# Redesigning a minibinder for a cyanobacterial DUF2808 protein

The target is a DUF2808 domain-containing protein from Cyanophyceae, and the sequence used here may be just one domain of it.

Target sequence: MKKTLFLAFVLTATTGLFVPNSHASANENGTLPYISANNSFPPTRADIVRHTFEISNPNNSKQISQIMIQVPEVVKWSNKTKDVVVTDKSGKKVNANVSIKDQNIELNFPESIAPGSELEIDIKNIERVTQGNGPVYRLFAKFDPNSTPMSIGIARFRLY

The binder is a 64-residue minibinder with three helices.

Starting design: GEAERRYLQRRFEYRLRVPLRHYRMGTPHAERLWDLLFELWRAIRHGRSDAAEWLRRLERAFAQ

The site on the target combines strands and loops. Phe41, Pro42 and Pro43 form a hydrophobic patch, while Arg50, Thr52, Glu54, Thr87, Glu120 and Asp122 offer a more polar surface, with a loop around Ser90 nearby. The binder meets this site mainly through helix 2, and at the outset it also touches the target's N-terminal segment.

Every structure and binding effect described here is inferred by computation, and none has been observed experimentally. Each step modifies the working design, the best one so far, and is compared with it.

## Step 1: A63K

With A63K, the design ranks about the same. Binder Ala63, at the end of helix 3, only grazes target Lys2. The lysine finds no lasting partner, although the binder settles in a somewhat different position. The starting design stays in place.

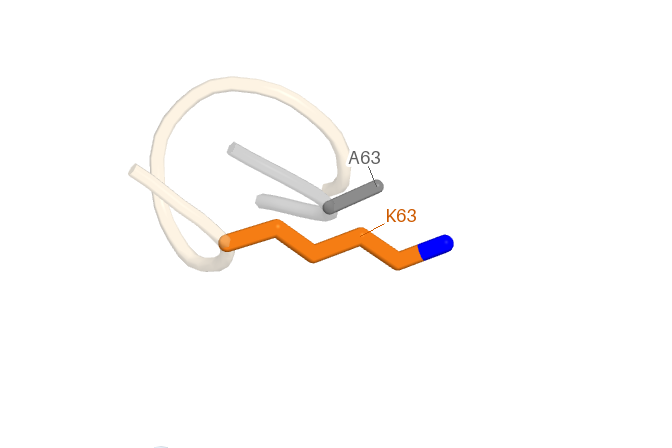
A63K, with no target residue near enough to draw; in the close-ups, old side chains are gray, new ones orange and target residues blue. Each close-up shows one of several predicted models, with close polar atoms joined by dashes; a bond that most other predictions lack is treated as absent in the text.

## Step 2: Y14L + F38L

The predicted effect of Y14L + F38L is strongly negative. Binder Tyr14, in helix 1, has no consistent contact with the target, but Phe38, in helix 2, lies against target Phe41, Arg50, Thr52 and Asp122. The variant cannot be placed reliably and is dropped. Leucine may be a poor stand-in for that broad, flat ring, though losing Tyr14 could also matter.

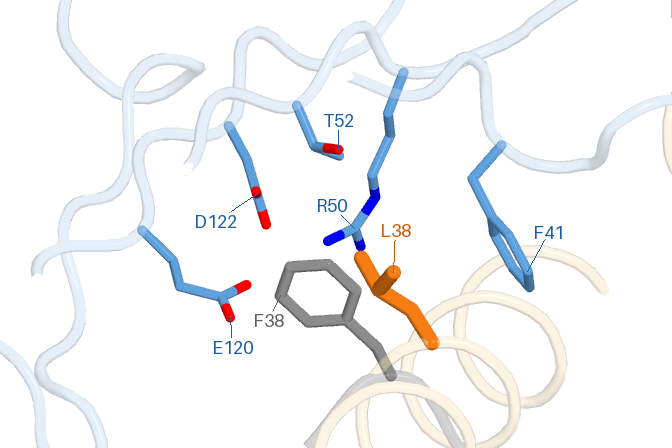
F38L beside target Phe41, Arg50, Thr52, Glu120 and Asp122.

## Step 3: L58R + F62I

L58R + F62I ranks lower. Both positions are in the binder's helix 3, where Phe62 touches target Leu5 and Leu58 makes no regular target contact. No dependable binding mode emerges. Putting a charge in place of leucine might disturb the binder's own packing, but the two substitutions cannot be separated, and neither is kept.

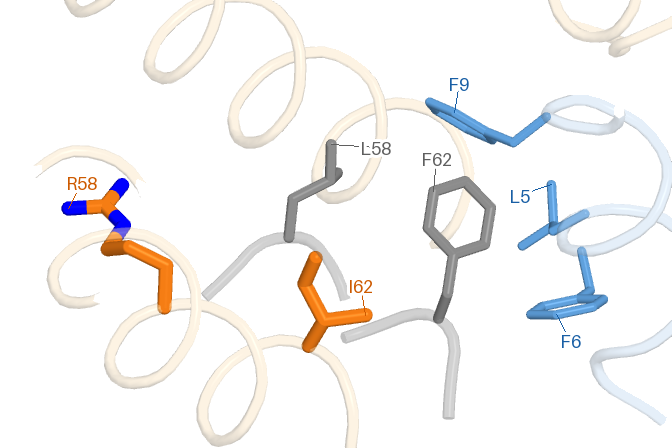
F62I and L58R overlaid on the earlier pose, with target Leu5, Phe6 and Phe9.

## Step 4: R48Y

R48Y is expected to hurt badly. From the loop after helix 2, binder Arg48 rests against target Ser90 and hydrogen-bonds to its backbone. With tyrosine there, the complex becomes uncertain. A rigid aromatic ring probably cannot reproduce the reach and hydrogen-bond geometry of arginine, so Arg48 stays.

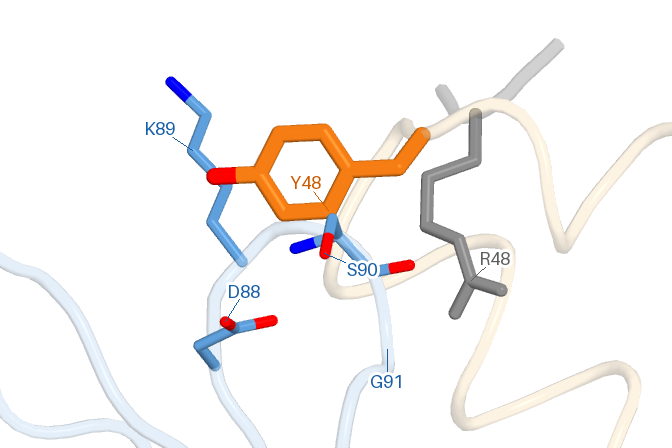
R48Y overlaid on the earlier pose, beside target Asp88, Lys89, Ser90 and Gly91.

## Step 5: A3E + F62M

Predicted affinity is much higher with A3E + F62M. Binder position 3, early in helix 1, stays clear of the target as either residue, and Met62 gives up the contact Phe62 had with target Leu5. The binder repositions, bringing its Phe12 against target Pro43 and its Leu16 against Pro42 and Pro43.

The gain may come from this fuller cover of the hydrophobic patch. Glutamate also tends to suit the start of a helix, but neither substitution can be credited alone. The pair enters the working design.

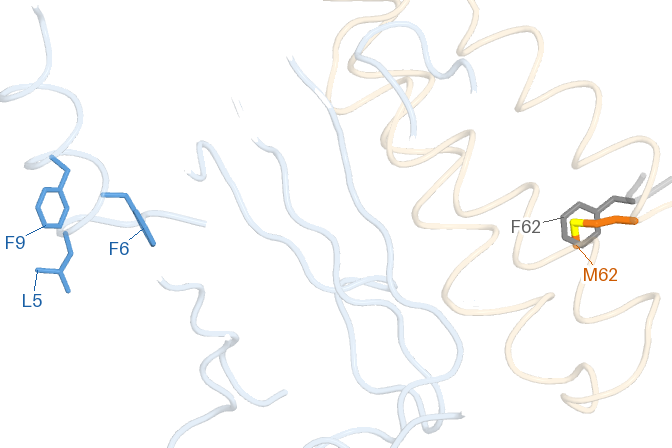
F62M with target Leu5, Phe6 and Phe9.

## Step 6: L37I + F38L

L37I + F38L underperforms by a wide margin in silico. These neighbours in the binder's helix 2 both touch target Phe41, and Phe38 also reaches Arg50, Thr52 and Asp122. The variant has no trustworthy placement and is discarded. It shares F38L with step 2, which casts suspicion on losing the ring, although β-branched isoleucine may also fit the helix less well.

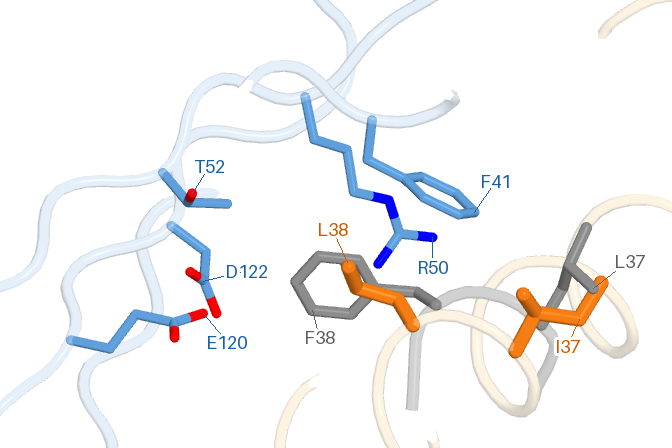
F38L and L37I overlaid on the earlier pose, with target Phe41, Arg50, Thr52, Glu120 and Asp122.

## Step 7: E13R

E13R leaves predicted affinity essentially unchanged. In the working design, Glu13 of helix 1 has no stable target partner, whereas arginine reaches target Leu17. Binder Gln9 and Phe12 pick up target Phe18, and binder Trp41 hydrogen-bonds to the Leu17 backbone. However, Trp41 leaves target Thr52, and binder His46 no longer lies against target Glu54. Gains and losses appear to cancel, and Glu13 is retained.

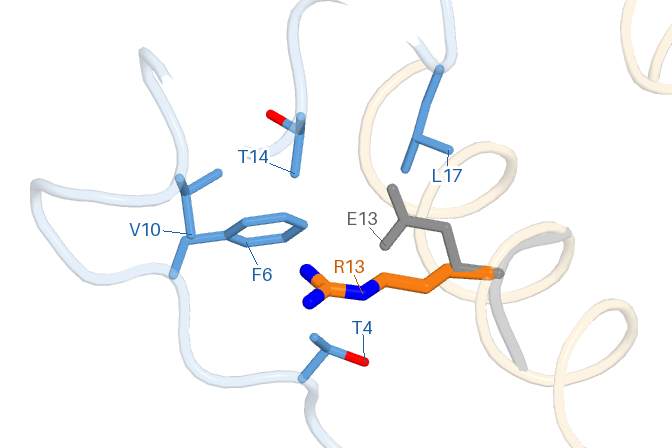
E13R in the new pose with the old binder overlaid, near target Thr4, Phe6, Val10, Thr14 and Leu17.

## Step 8: R21E + R42A

The design ranks far lower with R21E + R42A. Binder Arg21, in helix 1, does not engage the target. Arg42, in helix 2, forms salt bridges with target Glu120 and Asp122 and both touches and hydrogen-bonds to Thr87. Alanine can offer neither the charge nor the reach, which plausibly explains why no convincing complex forms, though the charge reversal at 21 may contribute. Both arginines stay.

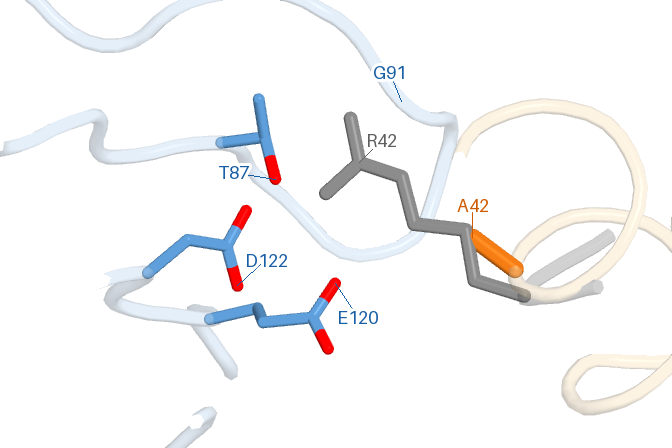
R42A beside target Thr87, Gly91, Glu120 and Asp122.

## Step 9: R21T + W34V

For R21T + W34V, the predicted effect is negative. Binder position 21 remains out of contact. Trp34, in helix 2, covers target Phe41 and Pro42, while the much smaller valine only brushes Phe41 and Arg50. As the binder moves, its Leu20 finds target Pro42, but its Phe12 and Trp41 lose Pro43 and its Arg45 loses Asn39. Thinner cover of the hydrophobic patch is a likely cause, and the pair is set aside.

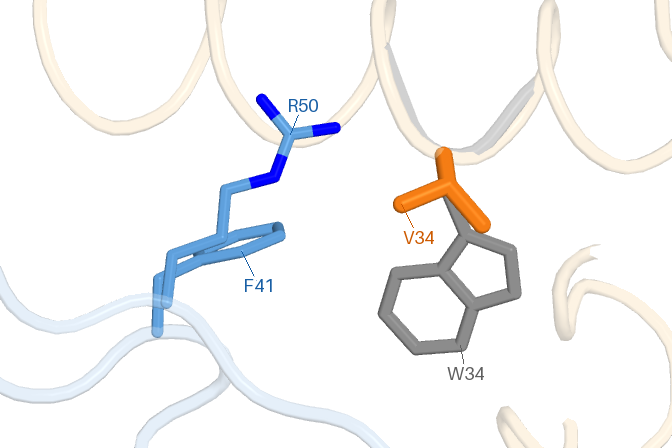
W34V in the new pose with the old binder overlaid, beside target Phe41 and Arg50.

## Step 10: E31L + F38K

E31L + F38K gives a much lower predicted affinity. Binder Glu31, in helix 2, has no persistent target contact. Lysine at 38 would put a flexible, positive side chain where a ring meets target Phe41 and Arg50, and it might repel the latter. The variant's placement is too uncertain to check this or to rule out a role for E31L, and it is not carried forward.

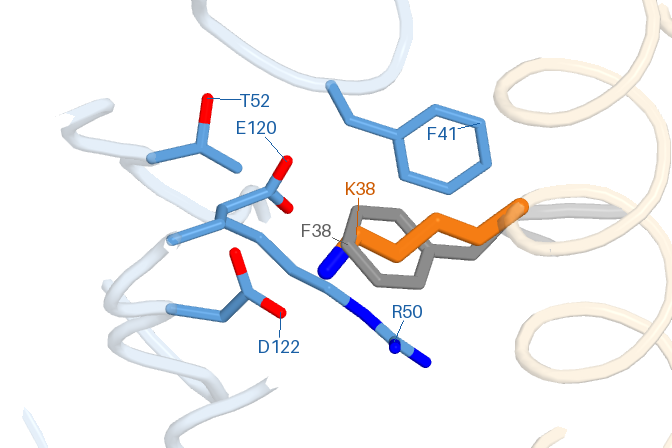
F38K overlaid on the earlier pose, with target Phe41, Arg50, Thr52, Glu120 and Asp122.

## Step 11: R15Y + M25P

R15Y + M25P outperforms the working design in silico. Neither binder position holds a contact with the target before or after, so the interface does not explain the result. Proline might stiffen the loop between helices 1 and 2, or tyrosine might improve helix 1's packing within the binder. Both substitutions are adopted.

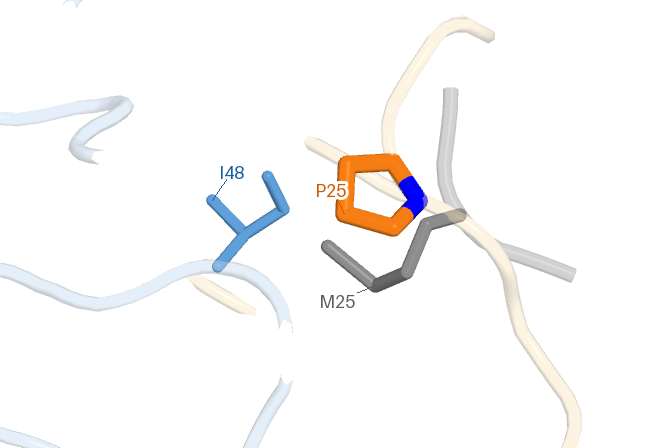
M25P near target Ile48.

## Step 12: P19Y

P19Y is expected to help. By now binder Pro19 has no regular target contact, and tyrosine makes none either. Elsewhere, binder Trp41 gains target Ser40, while binder Leu16 loses target Thr44 and binder Asp35 loses a salt bridge to target Lys124. That exchange is no obvious explanation. Proline interrupts a helix's backbone hydrogen bonds, so replacing it may make helix 1 more regular. Tyr19 joins the working design.

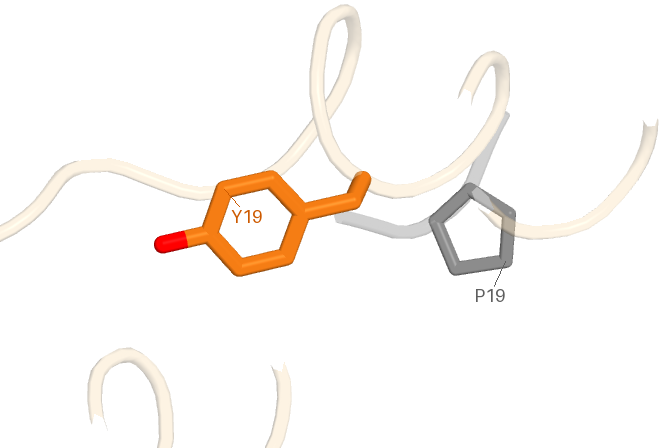
P19Y, with no target residue close enough to be shown.

## Step 13: W41Y + H46R

Predicted affinity falls with W41Y + H46R, both in helix 2. Binder Trp41 spans target Asn39, Ser40, Phe41, Pro43 and Thr52. The smaller tyrosine keeps Phe41 and Pro43 and adds Phe18, but lets go of the rest. Binder Arg46 trades histidine's hydrogen bond to target Glu54 for salt bridges with Glu118 and Glu120 and a contact with Lys89.

Helix 1 also picks up target Leu17 and Phe18, and binder Arg42 no longer rests on target Thr87. Losing the wide indole ring may be the cost here, and neither substitution is kept.

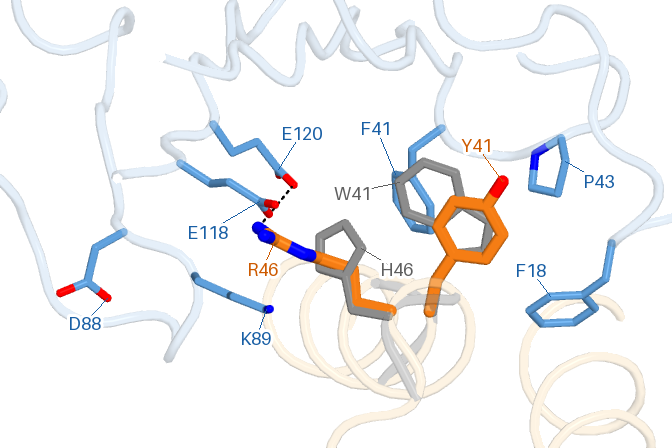
W41Y and H46R in the new pose with the old binder overlaid, among target Phe18, Phe41, Pro43, Asp88, Lys89, Glu118 and Glu120.

## Step 14: F12I + L16Y

F12I + L16Y ranks far lower. In helix 1, binder Phe12 lies on target Phe41 and Pro43, but isoleucine meets Leu17 and Phe18 instead. Tyr16 keeps leucine's contact with target Pro42, adds Leu17 and hydrogen-bonds to Thr44. Meanwhile, binder Trp41 loses target Pro43 and Thr52. The new contacts seem a poor exchange for those around the hydrophobic patch, and the working design is unchanged.

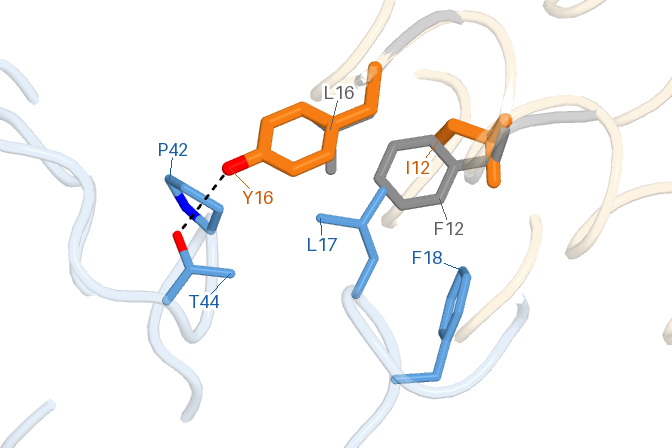
L16Y and F12I in the new pose with the old binder overlaid, near target Leu17, Phe18, Pro42 and Thr44.

## Step 15: F38Y

The predicted effect of F38Y is large and negative. Binder Tyr38 touches the same target residues as phenylalanine: Phe41, Arg50, Thr52 and Asp122. The differences lie around it. Binder Leu37 loses target Phe41, binder Trp41 loses target Thr52, and binder Arg42 loses its salt bridge to target Asp122 while leaning against Glu120.

The added hydroxyl may crowd a closely fitted spot and displace its neighbours. Together with the leucine and lysine variants, this suggests a need for phenylalanine's particular shape, and Phe38 stays.

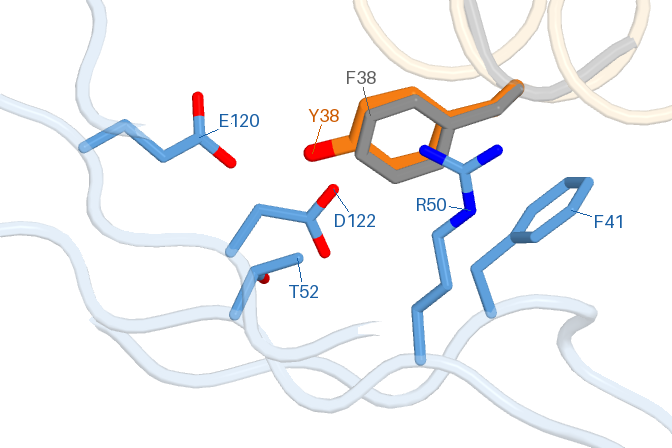
F38Y beside target Phe41, Arg50, Thr52, Glu120 and Asp122.

## Step 16: H46R

On its own, H46R has no appreciable predicted effect. Binder Arg46 again exchanges the hydrogen bond to target Glu54 for salt bridges with Glu118 and Glu120 and a contact with Lys89, while binder Arg42 stops resting on target Thr87. The trade appears even, so His46 remains. This also points to W41Y as the likelier source of the drop in step 13.

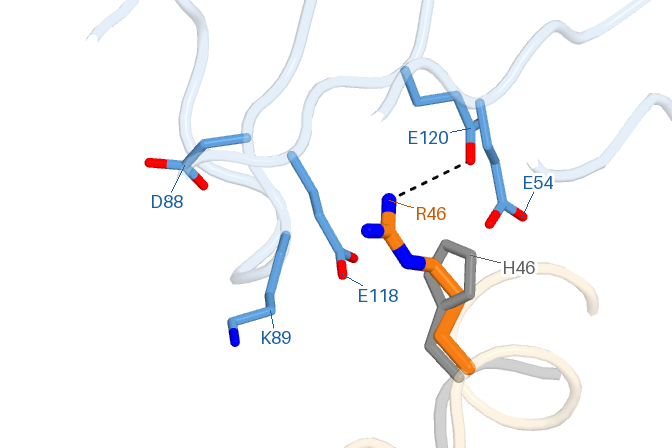
H46R with target Glu54, Asp88, Lys89, Glu118 and Glu120.

## Step 17: L16Y + L20E

L16Y + L20E is expected to hurt considerably. Binder Tyr16 again touches target Leu17 and Pro42 and hydrogen-bonds to Thr44. A turn further along helix 1, Leu20 skims target Thr44, Arg45 and Ala46, whereas glutamate holds no contact.

The binder changes position, with its Gln9 and Phe12 meeting the target's Leu17–Phe18 stretch. Binder Phe12 loses target Pro43, binder Leu37 loses target Phe41, and binder Trp41 loses target Ser40. As in step 14, a bulky tyrosine may push the binder off the patch, but L16Y is never tested alone. The pair is dropped.

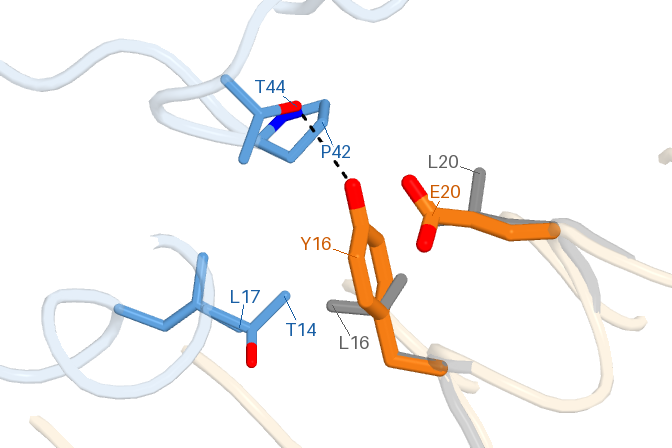
L16Y and L20E in the new pose with the old binder overlaid, near target Thr14, Leu17, Pro42 and Thr44.

## The resulting design

The best design is the one from step 12, carrying A3E + R15Y + P19Y + M25P + F62M.

Final sequence: GEEERRYLQRRFEYYLRVYLRHYRPGTPHAERLWDLLFELWRAIRHGRSDAAEWLRRLERAMAQ

It ranks far above the starting design, and its interface is predicted with confidence. None of the substituted residues makes a lasting target contact, so they probably act through the binder's shape and placement.

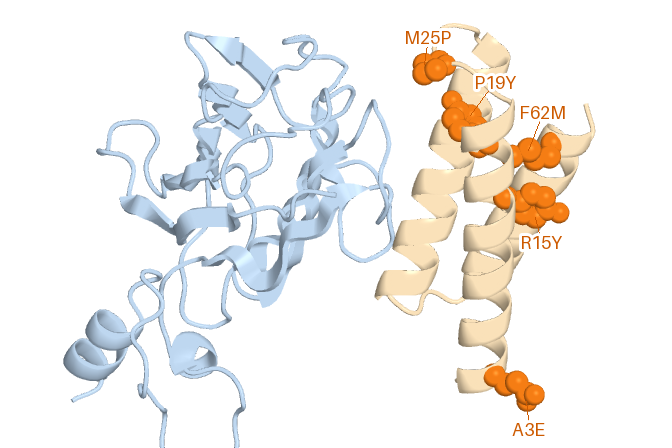
The final complex, with the target in pale blue, the binder in pale orange and the side chains that differ from the start as orange spheres.

## What this target wants from a binder

The predictions favor broad hydrophobic cover of target Phe41, Pro42 and Pro43, supplied by binder Phe12, Leu16, Trp34, Leu37, Phe38 and Trp41. The clearest preference is for phenylalanine at 38, where even tyrosine is costly. Paired substitutions suggest keeping the large rings at 12, 34 and 41 and the leucine at 16.

Around that core, the predictions favor polar side chains matched to the target. Binder Arg42 pairs with target Glu120 and Asp122, binder Asp35 with target Arg50, and binder Arg45 with target Glu54. Binder Arg48 hydrogen-bonds to the backbone of target Ser90, a role tyrosine does not appear to fill. Position 46 accepts histidine or arginine, each finding an acidic partner. Away from the interface, tyrosine is preferred to proline at 19 in helix 1.

The changes to avoid, on this computed evidence, are shrinking the core aromatics, adding a hydroxyl or charge at 38, removing Arg42 or Arg48, and trading contacts at the main site for new ones with target Leu17 and Phe18.